The target is a type II toxin-antitoxin system RelE/ParE family toxin from Pseudonocardiales.

Target sequence: MTYKIEVDPEARDQIRGLPPALLNALGEVMSMLELTPWHGAPFVAANPDGSVRQIVFGHGGTTVVVYMILEHQLRVDVLKVMWVG

Starting minibinder sequence: MEKMVKKFKDEVKDKKLTFDEFKEVLKEFISYADAADEAGEEFTEEAKKTASAAKFALKVFERAEPAGINKEDVVALGKFLILN

Modelled complex:
Amino acid sequence: MTYKIEVDPEARDQIRGLPPALLNALGEVMSMLELTPWHGAPFVAANPDGSVRQIVFGHGGTTVVVYMILEHQLRVDVLKVMWVG
Amino acid sequence: MEKMVKKFKDEVKDKKLTFDEFKEVLKEFISYADAADEAGEEFTEEAKKTASAAKFALKVFERAEPAGINKEDVVALGKFLILN
Repeated sequence: MTYKIEVDPEARDQIRGLPPALLNALGEVMSMLELTPWHGAPFVAANPDGSVRQIVFGHGGTTVVVYMILEHQLRVDVLKVMWVG
Repeated sequence: MEKMVKKFKDEVKDKKLTFDEFKEVLKEFISYADAADEAGEEFTEEAKKTASAAKFALKVFERAEPAGINKEDVVALGKFLILN
């Protein structure tokens, strides 16, 4: 059983601008989202069980993906990919 | 339009908005931006970015509500989307 990943248009544009090494790392993150999306950190620390999550990735922790888990639909919506580099 | 963008961003940044209040603020701003665009007003890059972010945030709010996602989490997410 896997989650369907939907990449919203804004996140899609941000992904398009990533350098190749970060695209490879993002591919690994996307695989995790398909299987275990709850492994990411809560977006709001005060709500550790919340469906809005984030994952820091890339060398030096320079990139963040923010997503929302729609558990009843087995869907993950990727909403923002932010690169500091 | 530039004054409206500043007013909107200040409100998002500085006010404690509930989920329903934030959704109404988003709708009002989007309606204003759409009317200005239809009238042929040229937008700064900031105004274009802000209008796009507001429309996206509203879609996220409308998607999150029927899914039962915690409203305070969605408010925090909306602020993040608008301000970053």

Every structure and every effect on binding described here is computed rather than measured.

## Variant 1: R63K and F80L

R63K in binder helix 3 and F80L in helix 4 are together expected to reduce affinity. Lys63 keeps the salt bridges to target Asp8 and Asp77, but no longer packs against Asp77. Leu80 touches the same target residues as Phe80: Phe43, Val66, Lys80 and Met82. The smaller side chains may fill these sites less completely. The starting design remains the reference.

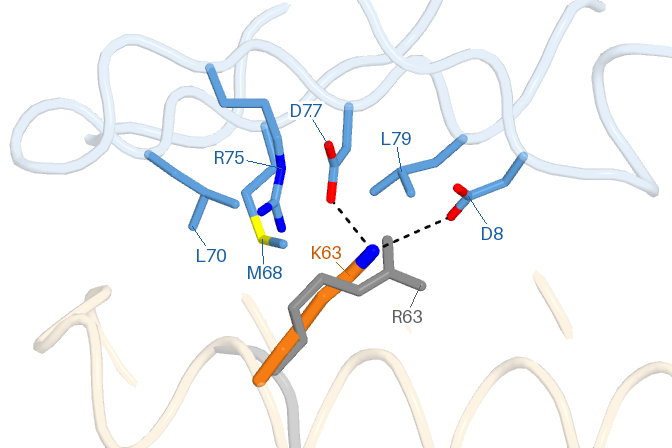
R63K near target Asp8, Met68 and Asp77, with the old side chain in gray, the new one in orange and target residues in blue. Dashes in these pictures mark polar contacts in a single prediction; a bond that most other predictions lack is treated as absent in the text.

## Variant 2: F56L and F80R

With F56L in helix 3 and F80R in helix 4, predicted affinity is far lower. In the reference, Phe56 lies against target Asp8, Glu10 and Leu79, and Phe80 covers a largely hydrophobic patch. The variant cannot be placed reliably, so its contacts are unknown. A positive arginine is plausibly a poor match for that patch, especially beside target Lys80.

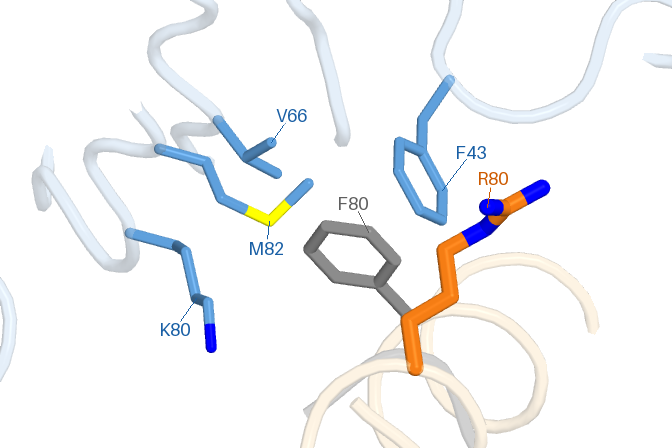
F80R laid onto the reference pose, near target Phe43, Val66, Lys80 and Met82.

## Variant 3: F56R and I69Q

Combining F56R with I69Q, in the loop after helix 3, is expected to give a much weaker binder. Arg56 forms a salt bridge with target Glu10 but leaves Asp8 and Leu79. Gln69 still touches target Met68, and hydrogen-bonds to Ser51 and the backbone of the target's own Ile69. These polar bonds may not repay the lost hydrophobic surface, since polar groups must shed water to pair.

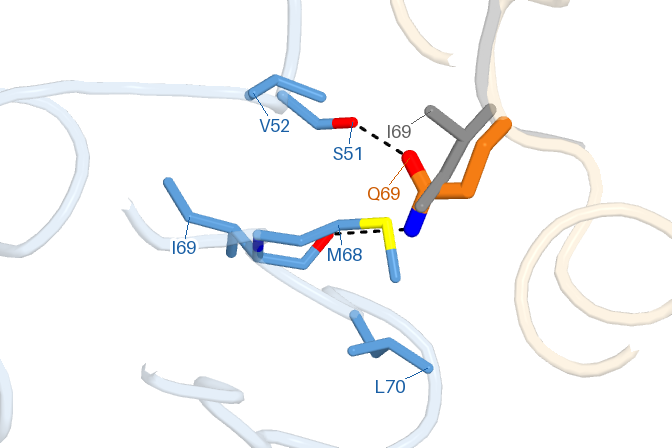
Binder I69Q beside target Ser51, Met68 and Ile69.

## Variant 4: A53D and P66A

A53D and P66A, both in helix 3, are expected to enhance affinity, and this variant becomes the reference. The contacts do not explain why. Neither original residue steadily touches the target, nor does Ala66. Asp53 sits near a like charge, target Glu10, and binder Lys49 now approaches target Lys80. Removing proline, which lacks a backbone hydrogen-bond donor, may steady the helix, but neither substitution is tested alone.

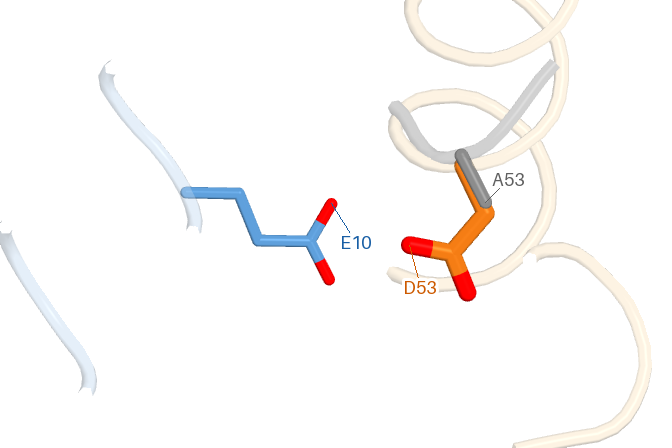
A53D near target Glu10.

## Variant 5: R63K and N84R

The variant carrying R63K and the C-terminal substitution N84R is predicted to bind far worse. Lys63 retains both salt bridges and even adds packing. Arg84, however, loses Asn84's backbone hydrogen bond to target Lys80 and its contact with Met82. Binder Leu77 and Leu81 also part from target Leu79 and Lys80, respectively, suggesting that helix 4 sits less well.

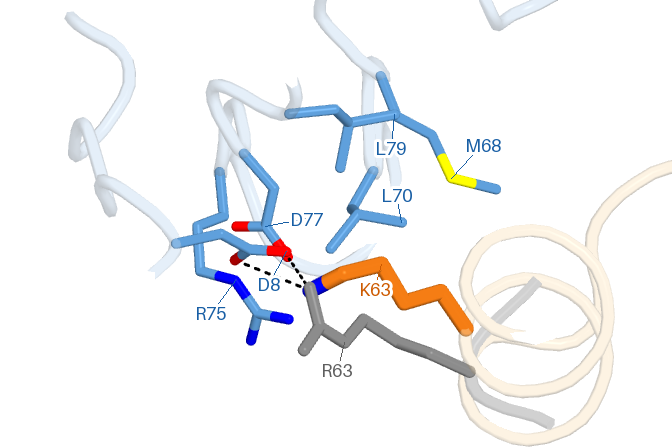
R63K among target Asp8, Met68, Asp77 and Leu79.

## Variant 6: D53P and R63A

D53P and R63A, both in helix 3, are expected to hurt binding greatly. Alanine gives up Arg63's salt bridges to target Asp8 and Asp77, along with its contact with Met68. Pro53 removes the like-charge pairing with target Glu10 but may distort the helix. Either the missing bridges or the proline could account for the loss.

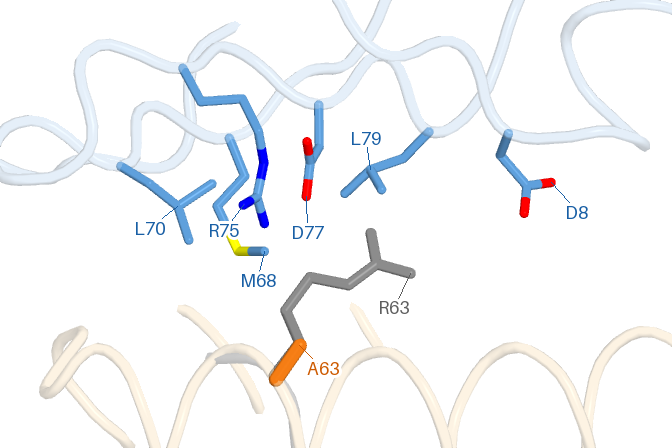
R63A near target Asp8, Met68 and Asp77.

## Variant 7: D10K and F56Q

Predicted affinity is higher with D10K in helix 1 and F56Q in helix 3, and both enter the reference. Where Phe56 only packed, Gln56 hydrogen-bonds to target Asp8 and the backbone of Leu79 while still touching Glu10. Binder Ser52 also gains a hydrogen bond to Glu10. A neutral amide appears to suit this polar edge. Binder position 10 makes no steady contact before or after, though an indirect contribution remains possible.

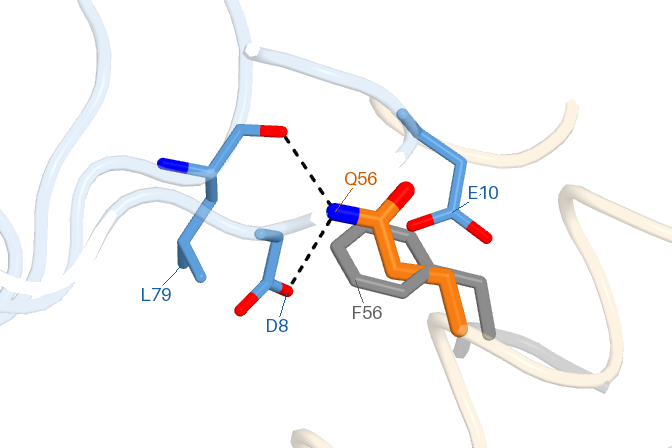
F56Q beside target Asp8, Glu10 and Leu79.

## Variant 8: K49E and L81F

With K49E in helix 3 and L81F in helix 4, the design is predicted to bind worse. Locally, both look reasonable: Glu49 removes a positive charge near target Lys80, and Phe81 reaches Leu79 as well as Lys80. Binder Asp53 even gains a salt bridge to Lys80. However, binder Ser52 loses its bond to target Glu10, and binder Ala64 leaves target Met68. Those losses may outweigh the gains.

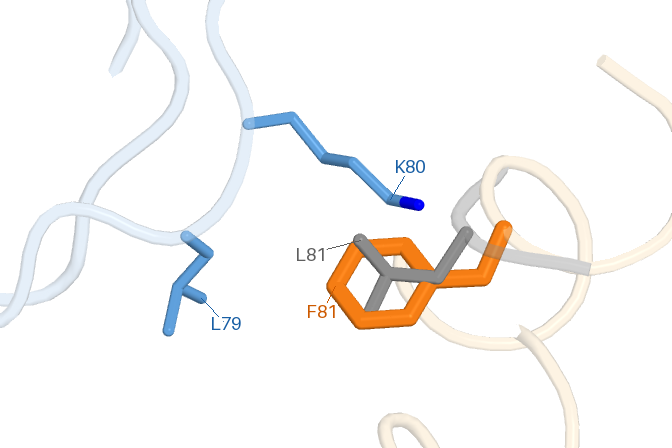
L81F next to target Leu79 and Lys80.

## Variant 9: R63K and A64V

The adjacent helix 3 substitutions R63K and A64V are expected to reduce affinity sharply. Lys63 preserves the salt bridges, but Val64 only grazes target Met68, against which alanine rested. Binder Ala67 loses target Leu70, and binder Leu81 and Asn84 also lose packing. Branched valine may fit poorly here, although R63K accompanies earlier losses too.

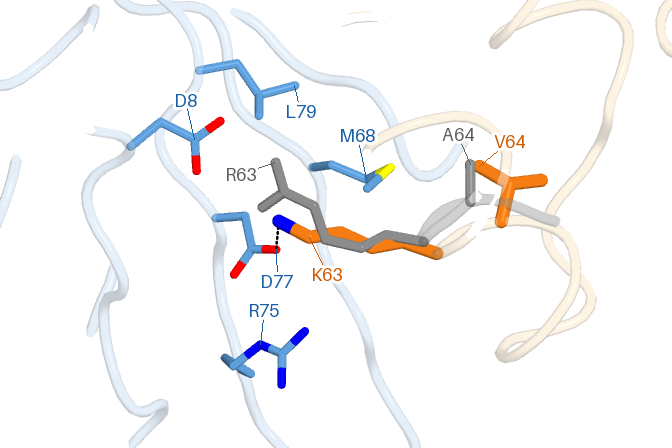
R63K and A64V near target Asp8, Met68 and Asp77.

## Variant 10: S52T and N84D

S52T in helix 3 and N84D at the C terminus leave predicted affinity about the same, so the reference stands. Thr52 trades serine's hydrogen bond to target Glu10 for packing against it. Aspartate, close to asparagine in shape, keeps the backbone hydrogen bond to target Lys80 and the contact with Met82.

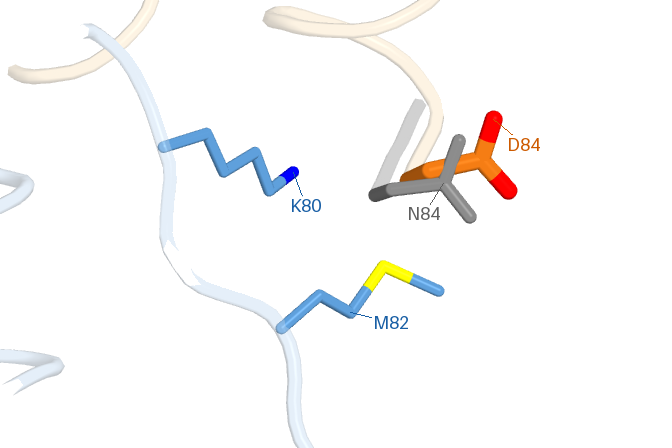
N84D beside target Lys80 and Met82.

## Variant 11: K49R and I69L

Little change in binding is expected from K49R in helix 3 with I69L in the loop, and neither is kept. Leu69 contacts target Ser51 and Met68 as isoleucine does, while Arg49 is clear of target Lys80. Binder Arg63 gains packing as Ala64 and Ala67 lose theirs, so small effects may cancel.

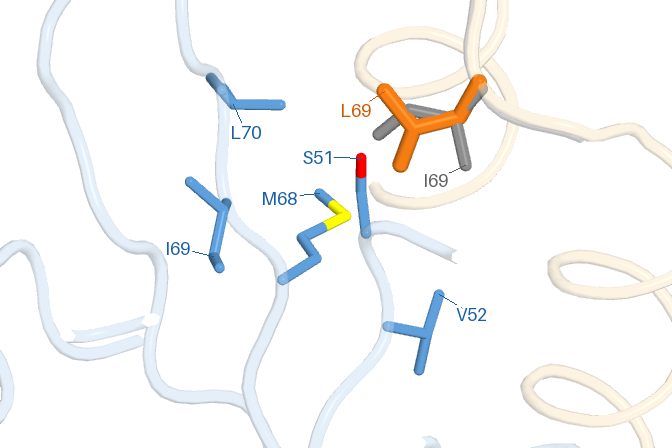
Binder I69L near target Ser51, Met68 and Leu70.

## Variant 12: D73P and N84E

D73P in helix 4, paired with N84E, is expected to make a far weaker binder. In the reference, Asp73 rests against target Val44 and hydrogen-bonds to Asn47, while Asn84 meets target Lys80 and Met82. No dependable arrangement of the new complex emerges. Proline cannot reproduce aspartate's side-chain bonding and may disturb the helix, but Glu84 could also contribute.

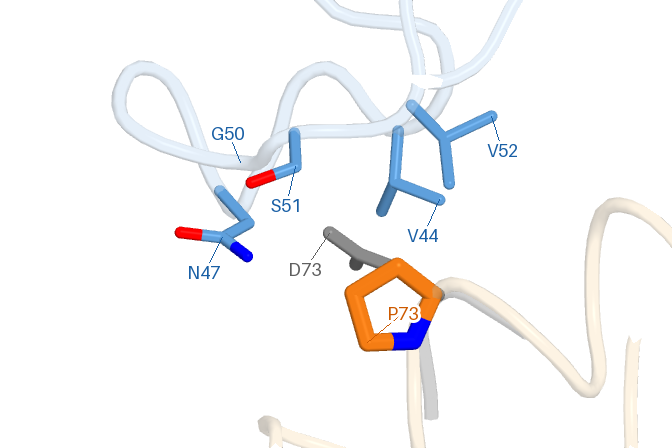
D73P laid onto the reference pose, near target Val44, Asn47 and Val52.

## Variant 13: D20E and A47E

With D20E in helix 2 and A47E in helix 3, the design is predicted to bind about as well as the reference, which is retained. Neither position has a lasting target contact before or after, consistent with tolerance away from the interface.

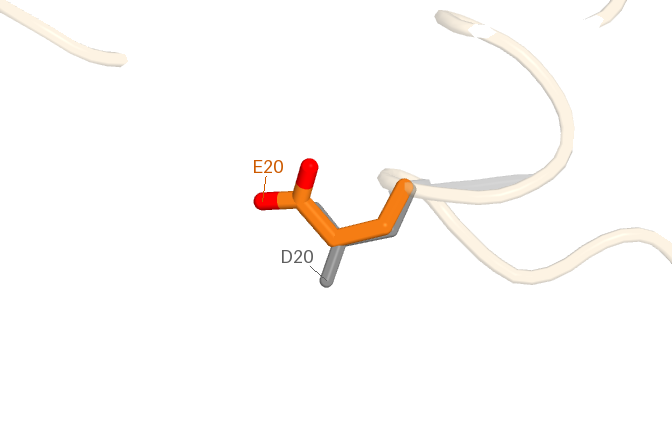
D20E, with no target residue close enough to draw.

## Variant 14: Q56R and V60M

Predicted affinity is much lower with Q56R and V60M in helix 3. Arg56 keeps the hydrogen bond to the backbone of target Leu79, but loses the one to Asp8 and brings positive charge near Lys80. Binder Ser52 also releases target Glu10. Met60 touches target Met68 and Leu79 just as valine does, so the visible disruption is polar, though extra bulk may matter too.

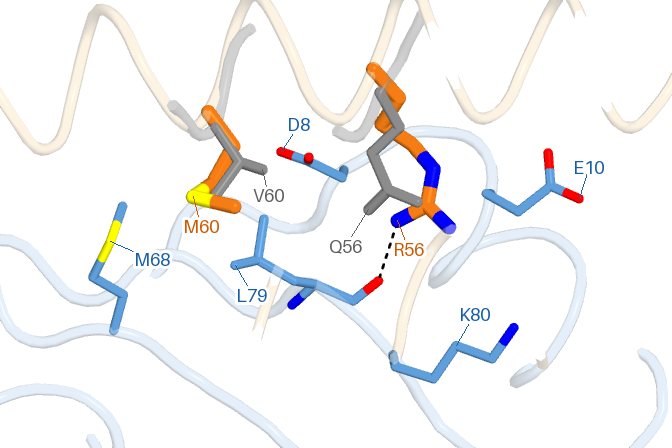
Q56R and V60M among target Asp8, Glu10, Met68, Leu79 and Lys80.

## Variant 15: I69K and L77P

I69K in the loop and L77P in helix 4 are expected to hurt binding severely. Lys69 loses target Met68 and hardly reaches Ser51. Pro77 keeps target Val52 but exchanges Leu79 for Phe43. Binder Val60, Ala64 and Ala67 lose packing as well. A charge in a nonpolar site and a proline within a helix could each loosen this hydrophobic center.

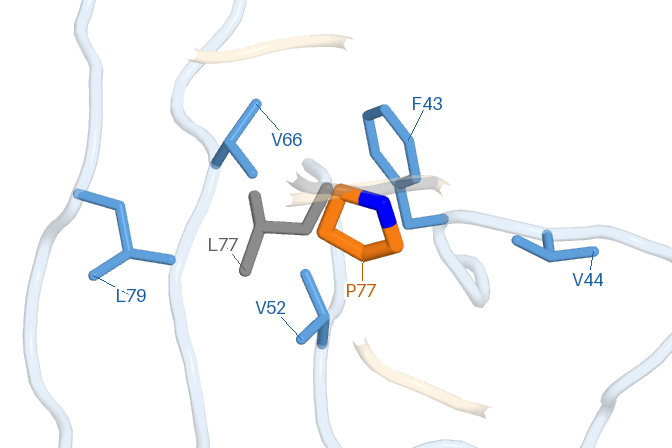
L77P near target Phe43, Val52 and Leu79.

## Variant 16: S52K and V60L

The helix 3 pair S52K and V60L yields a design predicted to bind much worse. Lys52 replaces serine's hydrogen bond to target Glu10 with a salt bridge to target Asp13. Leu60 retains target Met68 and Leu79, but binder Ala64 loses Met68. As with methionine, a larger residue at position 60 may keep the helix from settling closely.

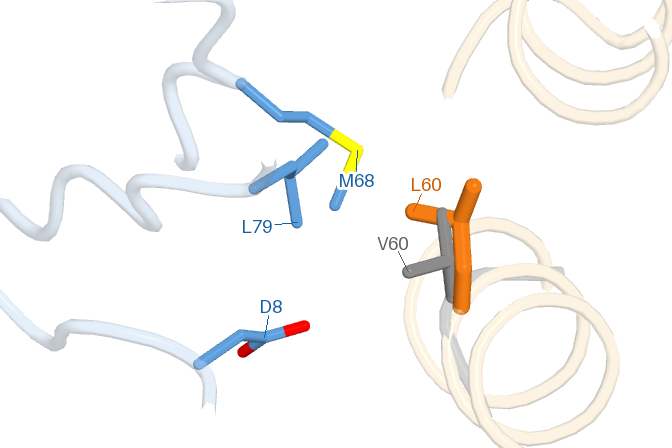
V60L beside target Asp8, Met68 and Leu79.

## Variant 17: A64V and N84W

A large reduction in affinity is expected from A64V in helix 3 with N84W at the C terminus. Val64 keeps its contact with target Met68 this time, yet binder Ala67 again loses target Leu70, which suggests crowding. Trp84 preserves the backbone hydrogen bond to target Lys80 but gives up Met82.

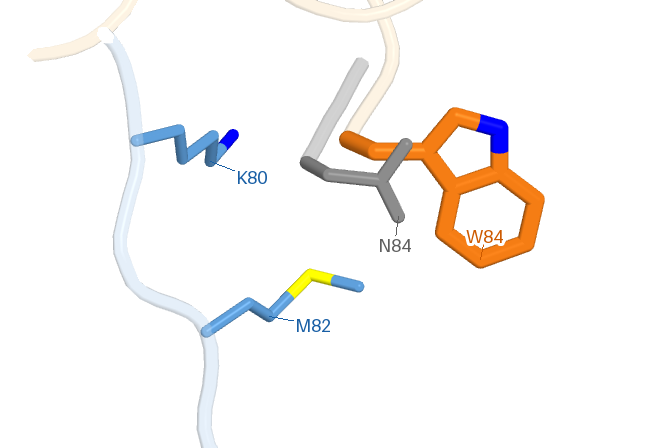
N84W next to target Lys80 and Met82.

## What the predictions favor

The best design is variant 7, which carries D10K, A53D, F56Q and P66A and is predicted to bind far better than the starting design.

Final sequence: MEKMVKKFKKEVKDKKLTFDEFKEVLKEFISYADAADEAGEEFTEEAKKTASDAKQALKVFERAEAAGINKEDVVALGKFLILN

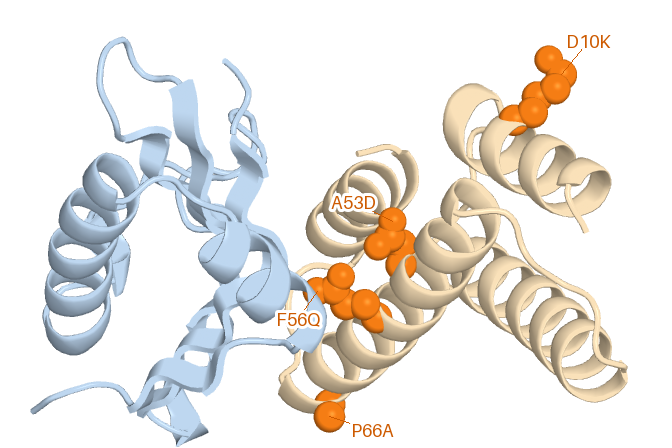
The final complex, with the target in pale blue, the binder in pale orange and side chains that differ from the start as orange spheres.

Binder helices 3 and 4 and their adjoining loops carry the modelled interface. Because substitutions come in pairs, preferences at single positions are inferences.

At the hydrophobic center, the predictions favor a close fit over added bulk. Binder Val60, Ala64 and Ala67 lie along target Met68, Leu70 and Leu79, with isoleucine or leucine at binder position 69. On helix 4, Ala76, Leu77, aromatic Phe80 and Leu81 cover the surface formed by target Phe43, Val52, Val66, Leu79, Lys80 and Met82.

Around that center, they favor matched polar groups on the binder: Arg63 for target Asp8 and Asp77, Gln56 for Asp8 and the Leu79 backbone, serine or threonine at 52 for Glu10, Asp73 for Asn47, and asparagine or aspartate at 84 beside Lys80 and Met82.

The predictions argue against prolines in the binder's contacting helices, larger side chains at 60 and 64, shorter ones at 63, bulky ones at 84, and positive charges at 52, 56, 69 or 80, even where a new salt bridge forms.